An arginine on one of the target's helices stood out at this site: a long, positively charged side chain beside a stretch of loop rich in proline and small hydrophobic residues. The target was the protein component of ribonuclease P from Bacteria candidate phyla, and the binder was a helical minibinder of 90 residues. Nobody measured binding here, and every structure and effect described came from a model that predicts structures.

Target sequence: MAKPVVDPLDSVMRRGRRVHRPGFSVYWLPLTVPLAPRIVVGQKVDKRATVRNLIRRRIRSVLSQAHLRGVGLVVVGRKPILELTFQQLKADLGRILQQIK

Starting binder: PSLKEKLFDANELYLDILSEVGSVEGAVSKIRELRKEGKLSEDEAYRAFAYAAVFFAYNEGISPEEAAKKVGEDPEKILKIYNEIVEIFQ

The predicted pose of the binder on its target:
Amino acid sequence: MAKPVVDPLDSVMRRGRRVHRPGFSVYWLPLTVPLAPRIVVGQKVDKRATVRNLIRRRIRSVLSQAHLRGVGLVVVGRKPILELTFQQLKADLGRILQQIK
Amino acid sequence: PSLKEKLFDANELYLDILSEVGSVEGAVSKIRELRKEGKLSEDEAYRAFAYAAVFFAYNEGISPEEAAKKVGEDPEKILKIYNEIVEIFQ
Repeated sequence: MAKPVVDPLDSVMRRGRRVHRPGFSVYWLPLTVPLAPRIVVGQKVDKRATVRNLIRRRIRSVLSQAHLRGVGLVVVGRKPILELTFQQLKADLGRILQQIK
Repeated sequence: PSLKEKLFDANELYLDILSEVGSVEGAVSKIRELRKEGKLSEDEAYRAFAYAAVFFAYNEGISPEEAAKKVGEDPEKILKIYNEIVEIFQ
């Protein structure tokens, strides 16, 4: 291999701005690459795939409404997210996304 | 599901494959394998191929058209999806 793969989202995680909440973390960095936001919900949040997929869908719903452009974005779910209603998640994450715009 | 949702799904799939295989060329080969095994539909495979083209373009500094040709398959179909990704996410 002449060069390693450059994954723009690795730079978001390493060099981006960070906002931490009990239920999730948001990493972001201005990028021009046309990539959808990455949503990470690992087994540490819940062992059941159905639960993890529900959480991903909720996060995706909020991200889709934000209409973000020109940014690389990673949202990492954390175990306390299980204690949030969708409306609480939408409010908390939505406030952070407004600051990115 | 909407086009935006399908492109979200394809982005997650492609990045998981890339993480596992470690190269864009390897990710293209894995997408072909999964389609052959019936684990991806033709449409799912093509959306993932479009993200491989995005990575070729980014890593190598080549045009979207050149990147789509580098993936192979049907490059015109890949380029169409590439342009949808740009319209929605850039």

That arginine was R60. In the starting model, E5, D9 and E12 on the binder's first helix formed salt bridges with it, while the binder's F8 lay against it and the target's A36 and P37. The third helix covered the target's N-terminal segment, and the fifth met the loop around its P34. Each round tested a substitution in the working design, the best so far, which was replaced only when a variant outperformed it.

## Round 1: E5→D

Replacing E5 with aspartate in the binder's first helix left predicted affinity essentially unchanged. The glutamate had formed a salt bridge with the target's R60, whereas the shorter aspartate only grazed it. That particular bridge therefore seemed dispensable, but with nothing gained, E5 stayed.

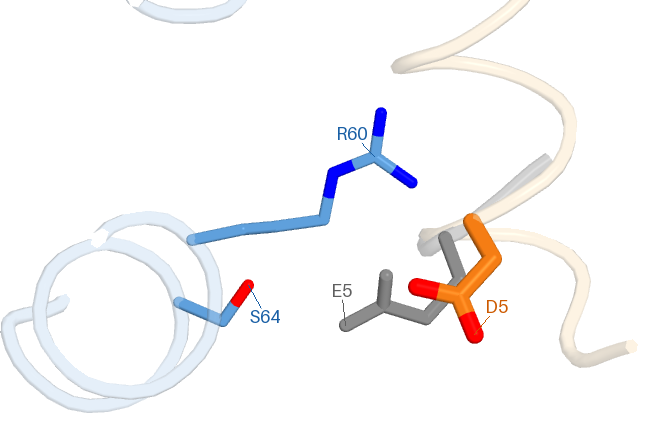
E5→D near the target's R60 and S64, with the old side chain in gray, the new one in orange and target residues in blue. In every panel, a dashed line is a polar contact in that particular model; some don't hold up in repeat predictions, and the text doesn't count them.

## Round 2: E5→P

With E5→P, predicted affinity fell sharply, and the model could no longer place the binder reliably. Losing the bridge to the target's R60 was an unlikely explanation, since aspartate had lost it harmlessly. Proline lacks a backbone amide hydrogen and probably disturbed the helix.

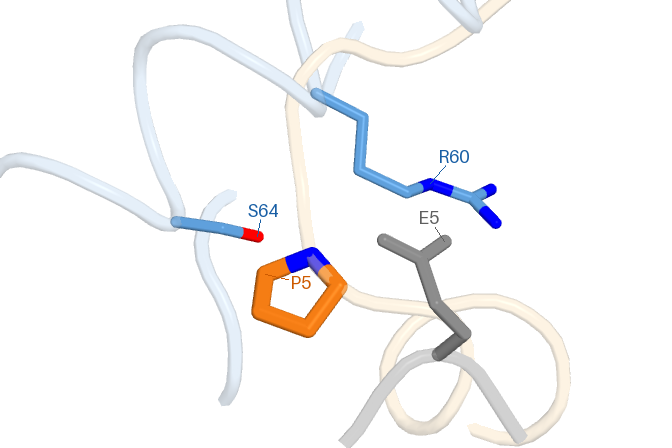
E5→P laid onto the earlier design's pose, beside the target's R60 and S64.

## Round 3: D9→S

The D9→S variant was less likely to bind, by the model. D9, a turn further along the first helix, had paired with the target's R60, and with neutral serine no trustworthy binding mode emerged. This charge apparently mattered more than the bridge from position 5.

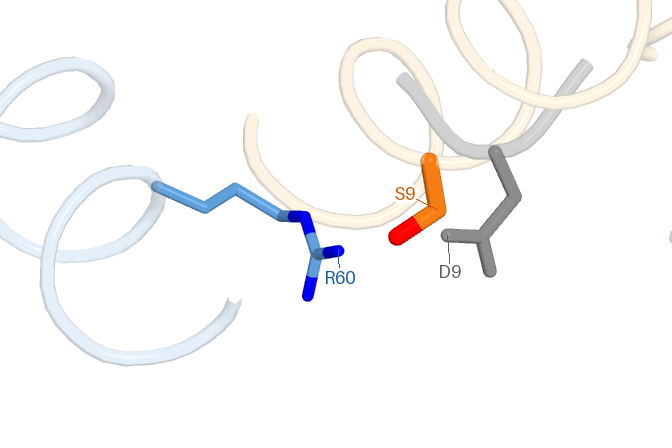
D9→S with the target's R60.

## Round 4: E12→D

Predicted affinity rose with E12→D, and this variant became the working design. Both acids formed a salt bridge from the first helix to the target's R60, and the binder's terminal Q90 now also rested against the target's T32. A shorter side chain may have held the charge in place with less loss of freedom, though the contacts alone did not establish why it helped.

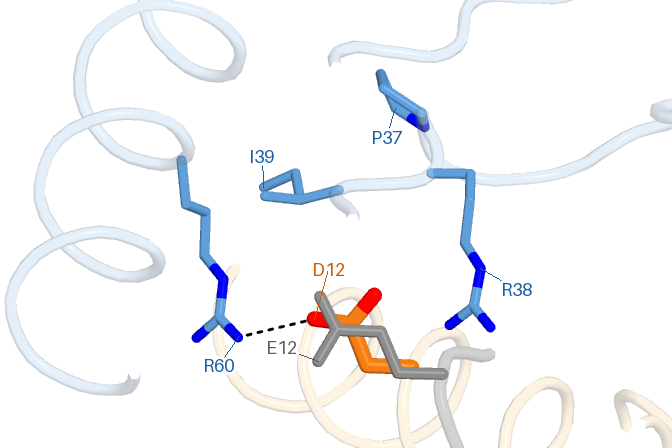
E12→D among the target's P37, R38, I39 and R60.

## Round 5: F55→Y

F55→Y, in the binder's third helix, was expected to reduce affinity. Phenylalanine had lain against the target's D7, P8 and L35; tyrosine kept those contacts and added a hydrogen bond to D7. The new bond perhaps failed to repay the cost of taking a hydroxyl and a carboxylate away from water.

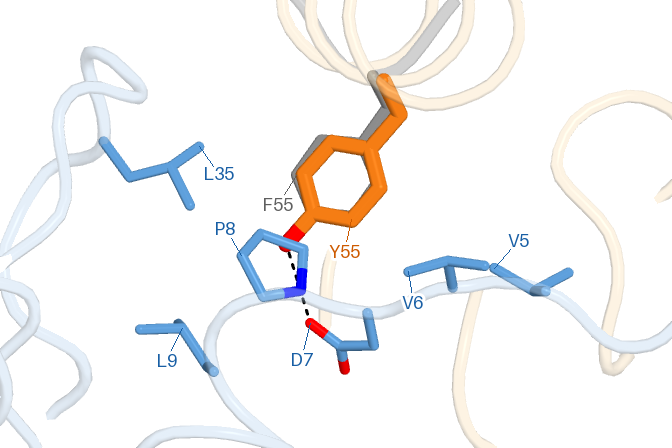
F55→Y beside the target's V5 to L9 and L35.

## Round 6: D12→T

Threonine in place of the newly adopted D12 caused a large decrease in predicted affinity. Aspartate had bridged to the target's R60, but the variant had no dependable docked position. Threonine is uncharged and a poor helix former; because both acids had been accommodated here, the missing charge was the likelier cause.

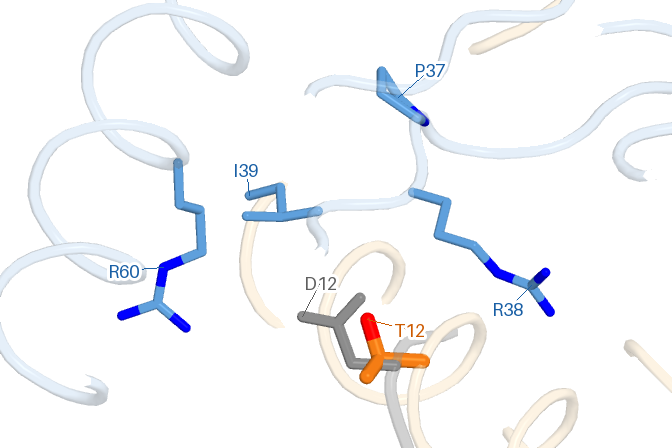
D12→T with the target's P37, R38, I39 and R60.

## Round 7: D16→S

Predicted affinity decreased when D16 became serine. In the working design, this first-helix aspartate formed a salt bridge with R38 on a strand of the target, whereas serine made no consistent contact. The benefit of negative charge thus seemed to extend beyond the target's R60.

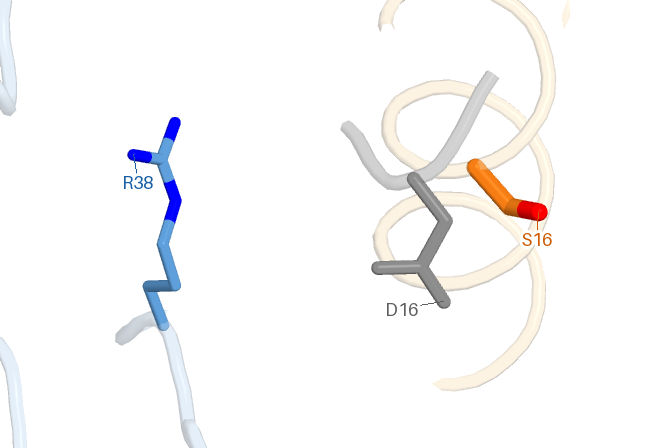
D16→S opposite the target's R38.

## Round 8: F55→L

F55→L lowered predicted affinity. Of the target's D7, P8 and L35, which the ring had touched, leucine reached only P8. The binder also lost the hydrogen bond from its N59 to the target's V6 backbone and the contact from its Q90 to the target's T32. Taken with tyrosine, this suggested a need for a broad, entirely nonpolar ring.

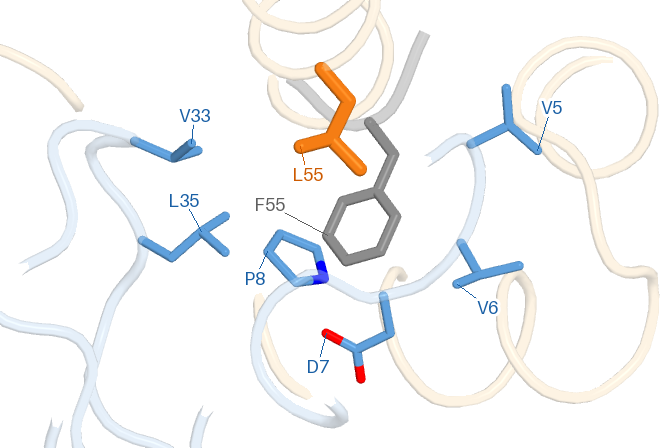
F55→L near the target's V5 to P8, V33 and L35.

## Round 9: F8→K

Changing F8 to lysine made the binder far less likely to bind, by the model. In the working design, this first-helix ring sat against the target's A36, P37, R60 and S64. Lysine yielded no credible complex, plausibly because it brought a positive charge into a sheltered spot beside an arginine.

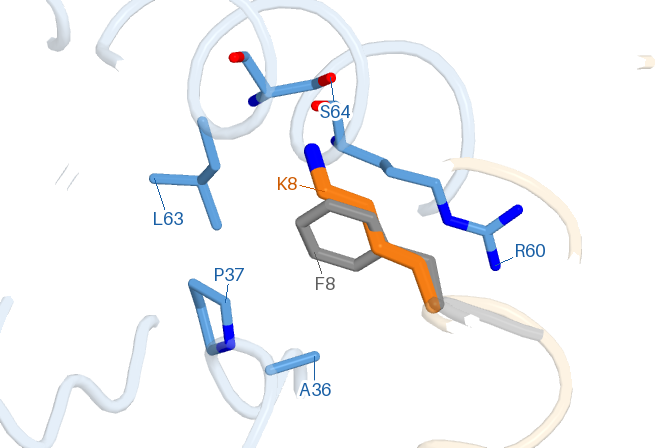
F8→K laid onto the earlier design's pose, with the target's A36, P37, R60, L63 and S64.

## Round 10: G22→A

G22→A sent predicted affinity down steeply. The glycine, in the loop after the binder's first helix, had only brushed the target's V5, yet with alanine the binder's placement became uncertain. So faint a contact could not explain the loss. Glycine may have allowed a backbone turn that other residues adopt poorly.

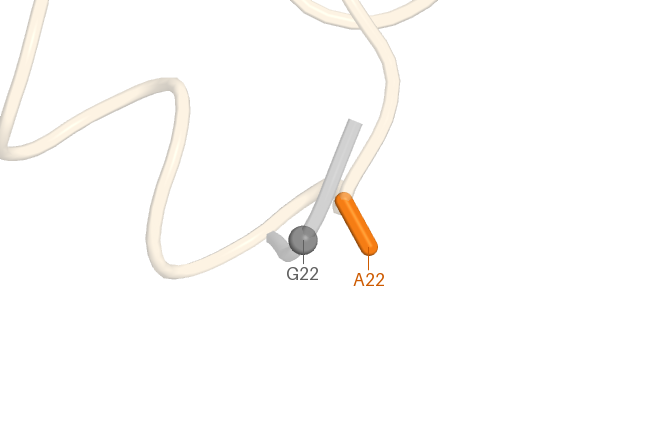
G22→A, with no target residue close enough to be drawn.

## Round 11: F89→L

A large fall in predicted affinity followed F89→L, near the end of the binder's fifth helix. F89 had covered the target's L35, A36 and P37 and made a backbone hydrogen bond with its G70. Leucine gave no reliable arrangement, suggesting that hydrophobicity alone could not replace the ring's size and flat face.

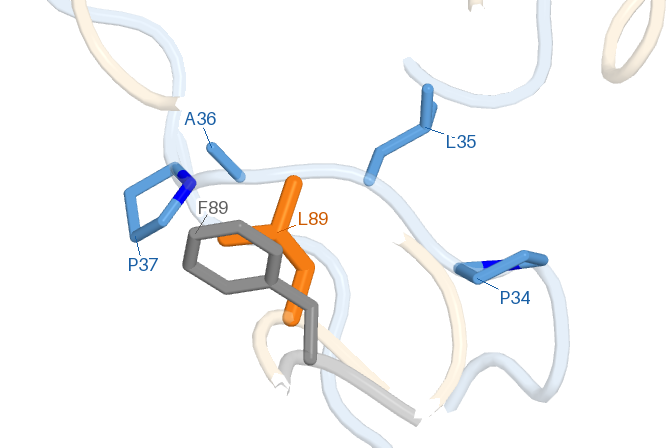
F89→L laid onto the earlier design's pose, against the target's P34 to P37.

## Round 12: L18→M

The model made binding less likely for L18→M. Leucine, late in the first helix, had nestled against the target's V5, but methionine held no lasting contact, and the bond from the binder's N59 to the target's V6 backbone disappeared. The more flexible side chain may have supported the target's N-terminal segment less well.

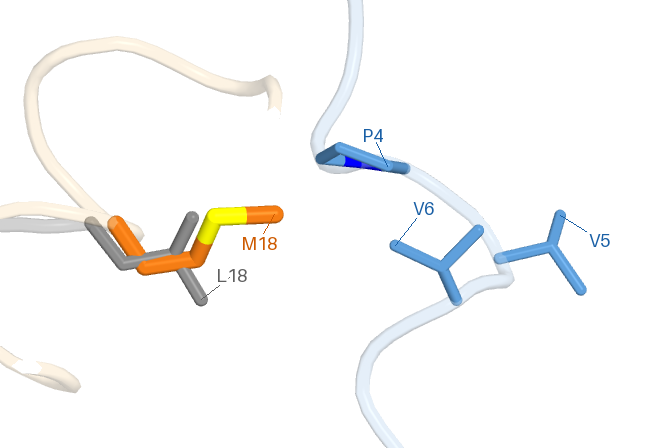
L18→M beside the target's P4, V5 and V6.

## Round 13: Y58→N

With Y58→N in the third helix, predicted affinity fell. Tyrosine had spanned the target's V6, P8 and V33, linking its N-terminal segment with the neighbouring loop. Asparagine retained only V33 and was presumably too small and polar to cover that hydrophobic patch.

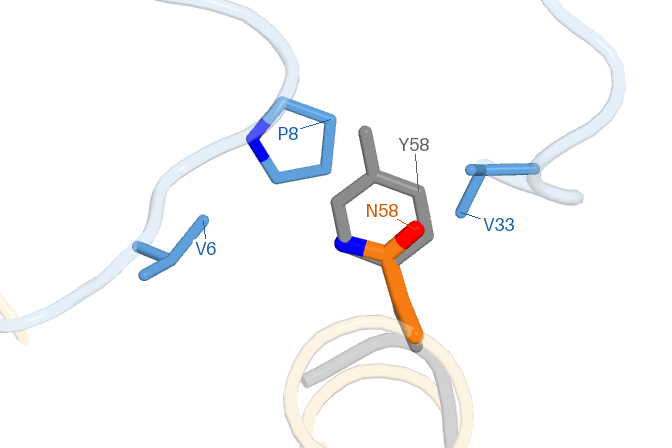
Y58→N with the target's V6, P8 and V33.

## Round 14: F8→H

F8→H was expected to reduce affinity greatly. Phenylalanine's fit against the target's A36, P37, R60 and S64 gave way to a complex the model could not resolve with confidence. Histidine kept an aromatic ring but added polar nitrogens, so, alongside lysine, it pointed to polarity as the problem.

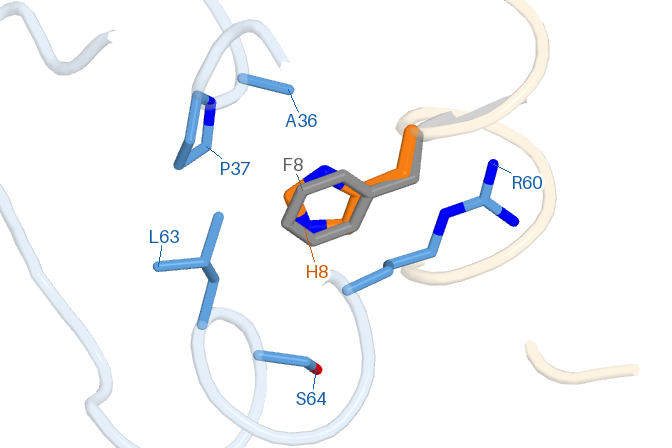
F8→H laid onto the earlier design's pose, among the target's A36, P37, R60, L63 and S64.

## Round 15: F8→L

Predicted affinity held about steady with F8→L, so F8 was retained. Leucine kept the target's P37, R60 and S64, exchanging A36 for L63. The binder's K4 gained a hydrogen bond to the target's A66 backbone, while its E5 settled against S64 and its D9 against R60. In return, the binder's E5 and D12 lost their bridges to R60, and its Y51 left the target's L35. These changes seemingly balanced, and a ring appeared unnecessary here.

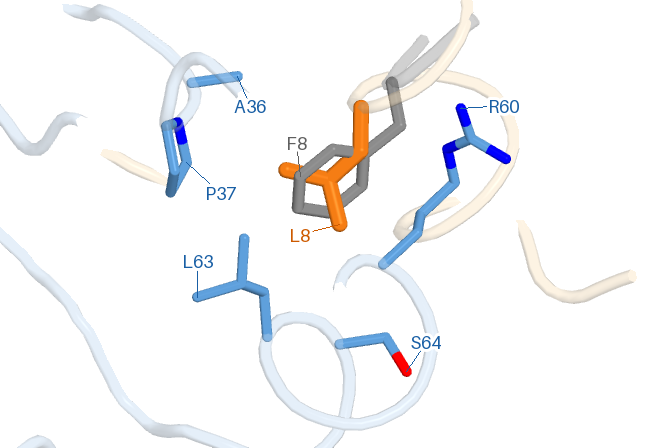
F8→L with the target's A36, P37, R60, L63 and S64.

## Round 16: G22→I

Isoleucine at G22 decreased predicted affinity. Like glycine, it scarcely met the target's V5, but the binder's distant E5 lost its bridge to the target's R60. The penalty was milder than for the smaller alanine, which argued against simple crowding. A backbone preference for glycine remained plausible, although the contacts did not explain the order.

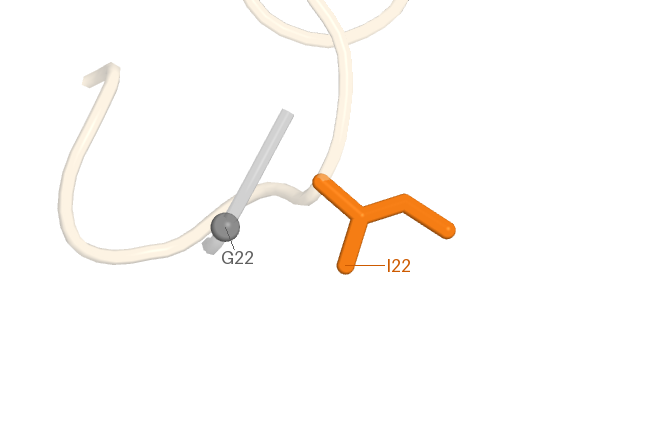
G22→I, with no target residue within drawing range.

## Round 17: F8→E

F8→E made predicted affinity drop heavily. Where phenylalanine had fitted against the target's A36, P37, R60 and S64, glutamate produced no convincing pose. Even a charge complementary to R60 was unwelcome, reinforcing the inference that this position needed a nonpolar side chain.

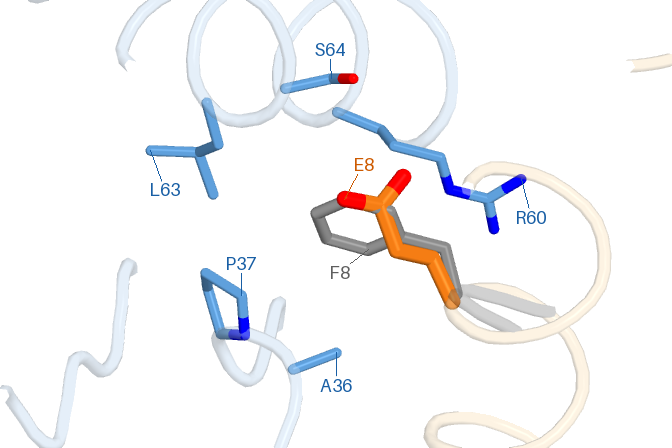
F8→E laid onto the earlier design's pose, near the target's A36, P37, R60, L63 and S64.

## Round 18: F8→I

Predicted affinity increased greatly with F8→I, which was carried into the working design. Isoleucine kept the target's P37, R60 and S64 but released A36. The binder's K4 gained a hydrogen bond to the target's A66 backbone, and its E5 now lay against R60 and S64. As with leucine, the binder's E5 and D12 lost their bridges to R60, and its Y51 left the target's L35.

In this model the binder's D12 instead paired with the target's R38 and R56 and hydrogen-bonded to the I39 backbone. Isoleucine's compact, branched shape may have let the helix seat more favorably, but the largely shared contact changes did not fully explain its advantage over leucine.

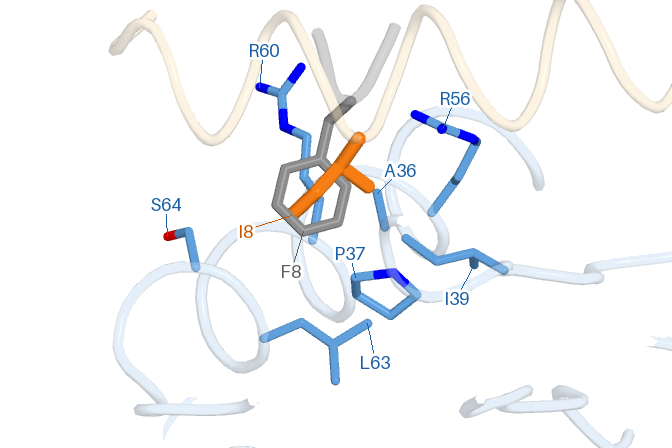
F8→I among the target's A36, P37, I39, R56, R60, L63 and S64.

## Round 19: F89→E

F89→E left the binder much less likely to bind, by the model. The ring had covered the target's L35, A36 and P37, with its backbone bonded to G70, and the glutamate variant could not be positioned with any assurance. A carboxylate presumably suited this nonpolar surface poorly and, like leucine, lacked the ring's broad face.

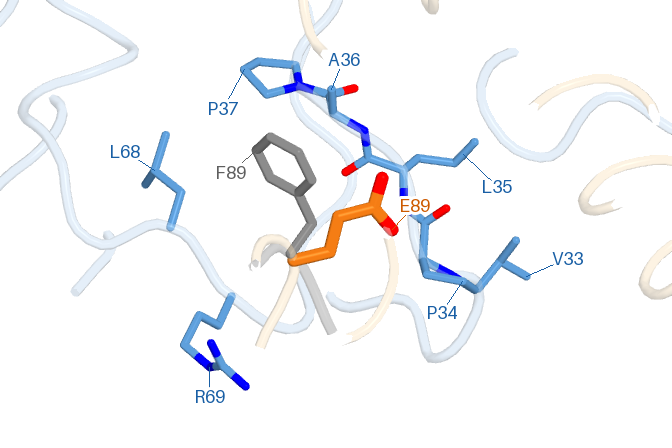
F89→E laid onto the earlier design's pose, with the target's V33 to P37, L68 and R69.

## The final design

The best design overall carried E12→D and F8→I. Its predicted affinity was far above that of the starting binder, and its interface was modelled with confidence.

Final binder: PSLKEKLIDANDLYLDILSEVGSVEGAVSKIRELRKEGKLSEDEAYRAFAYAAVFFAYNEGISPEEAAKKVGEDPEKILKIYNEIVEIFQ

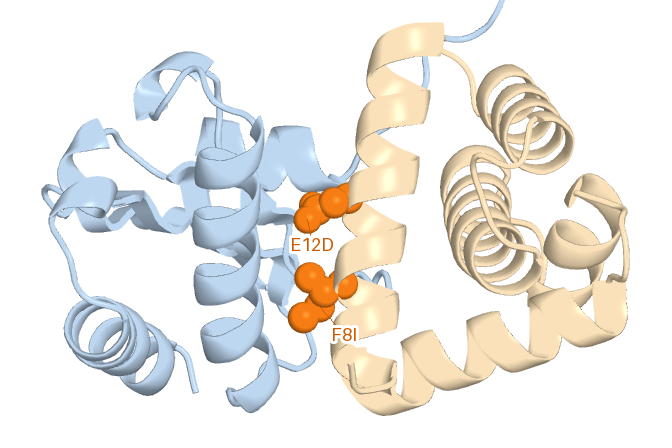
The whole final complex, with the target in pale blue, the binder in pale orange and side chains that differ from the start as orange spheres.

## What the target wanted

The predictions favored a first helix with acids arranged around a hydrophobic anchor. The binder's D9 engaged the target's R56 and R60, its D12 engaged R38 and R56, and its D16 engaged R38. Neutral replacements at each lowered predicted affinity, and aspartate surpassed glutamate at position 12. Position 8, against the target's P37, R60 and S64, did best with isoleucine, accepted leucine or phenylalanine, and fared badly with polar or charged residues. Position 5 tolerated either acid.

Along the target's loops, the predictions favored aromatic surfaces from the binder: F55 over the target's V5, D7 and P8, Y58 across V6, P8 and V33, and F89 over L35 to P37. Leucine was preferred to methionine at binder position 18, beside the target's V5. Hydrogen bonds from the binder's K4, N11, N59 and Q90 to the target's backbone accompanied these contacts, though those positions were never varied.

The changes to avoid, by the model, were shrinking those aromatic residues, adding a hydroxyl at position 55 or a charge at 89, putting proline at position 5, and replacing the loop glycine at 22, which mattered despite hardly meeting the target.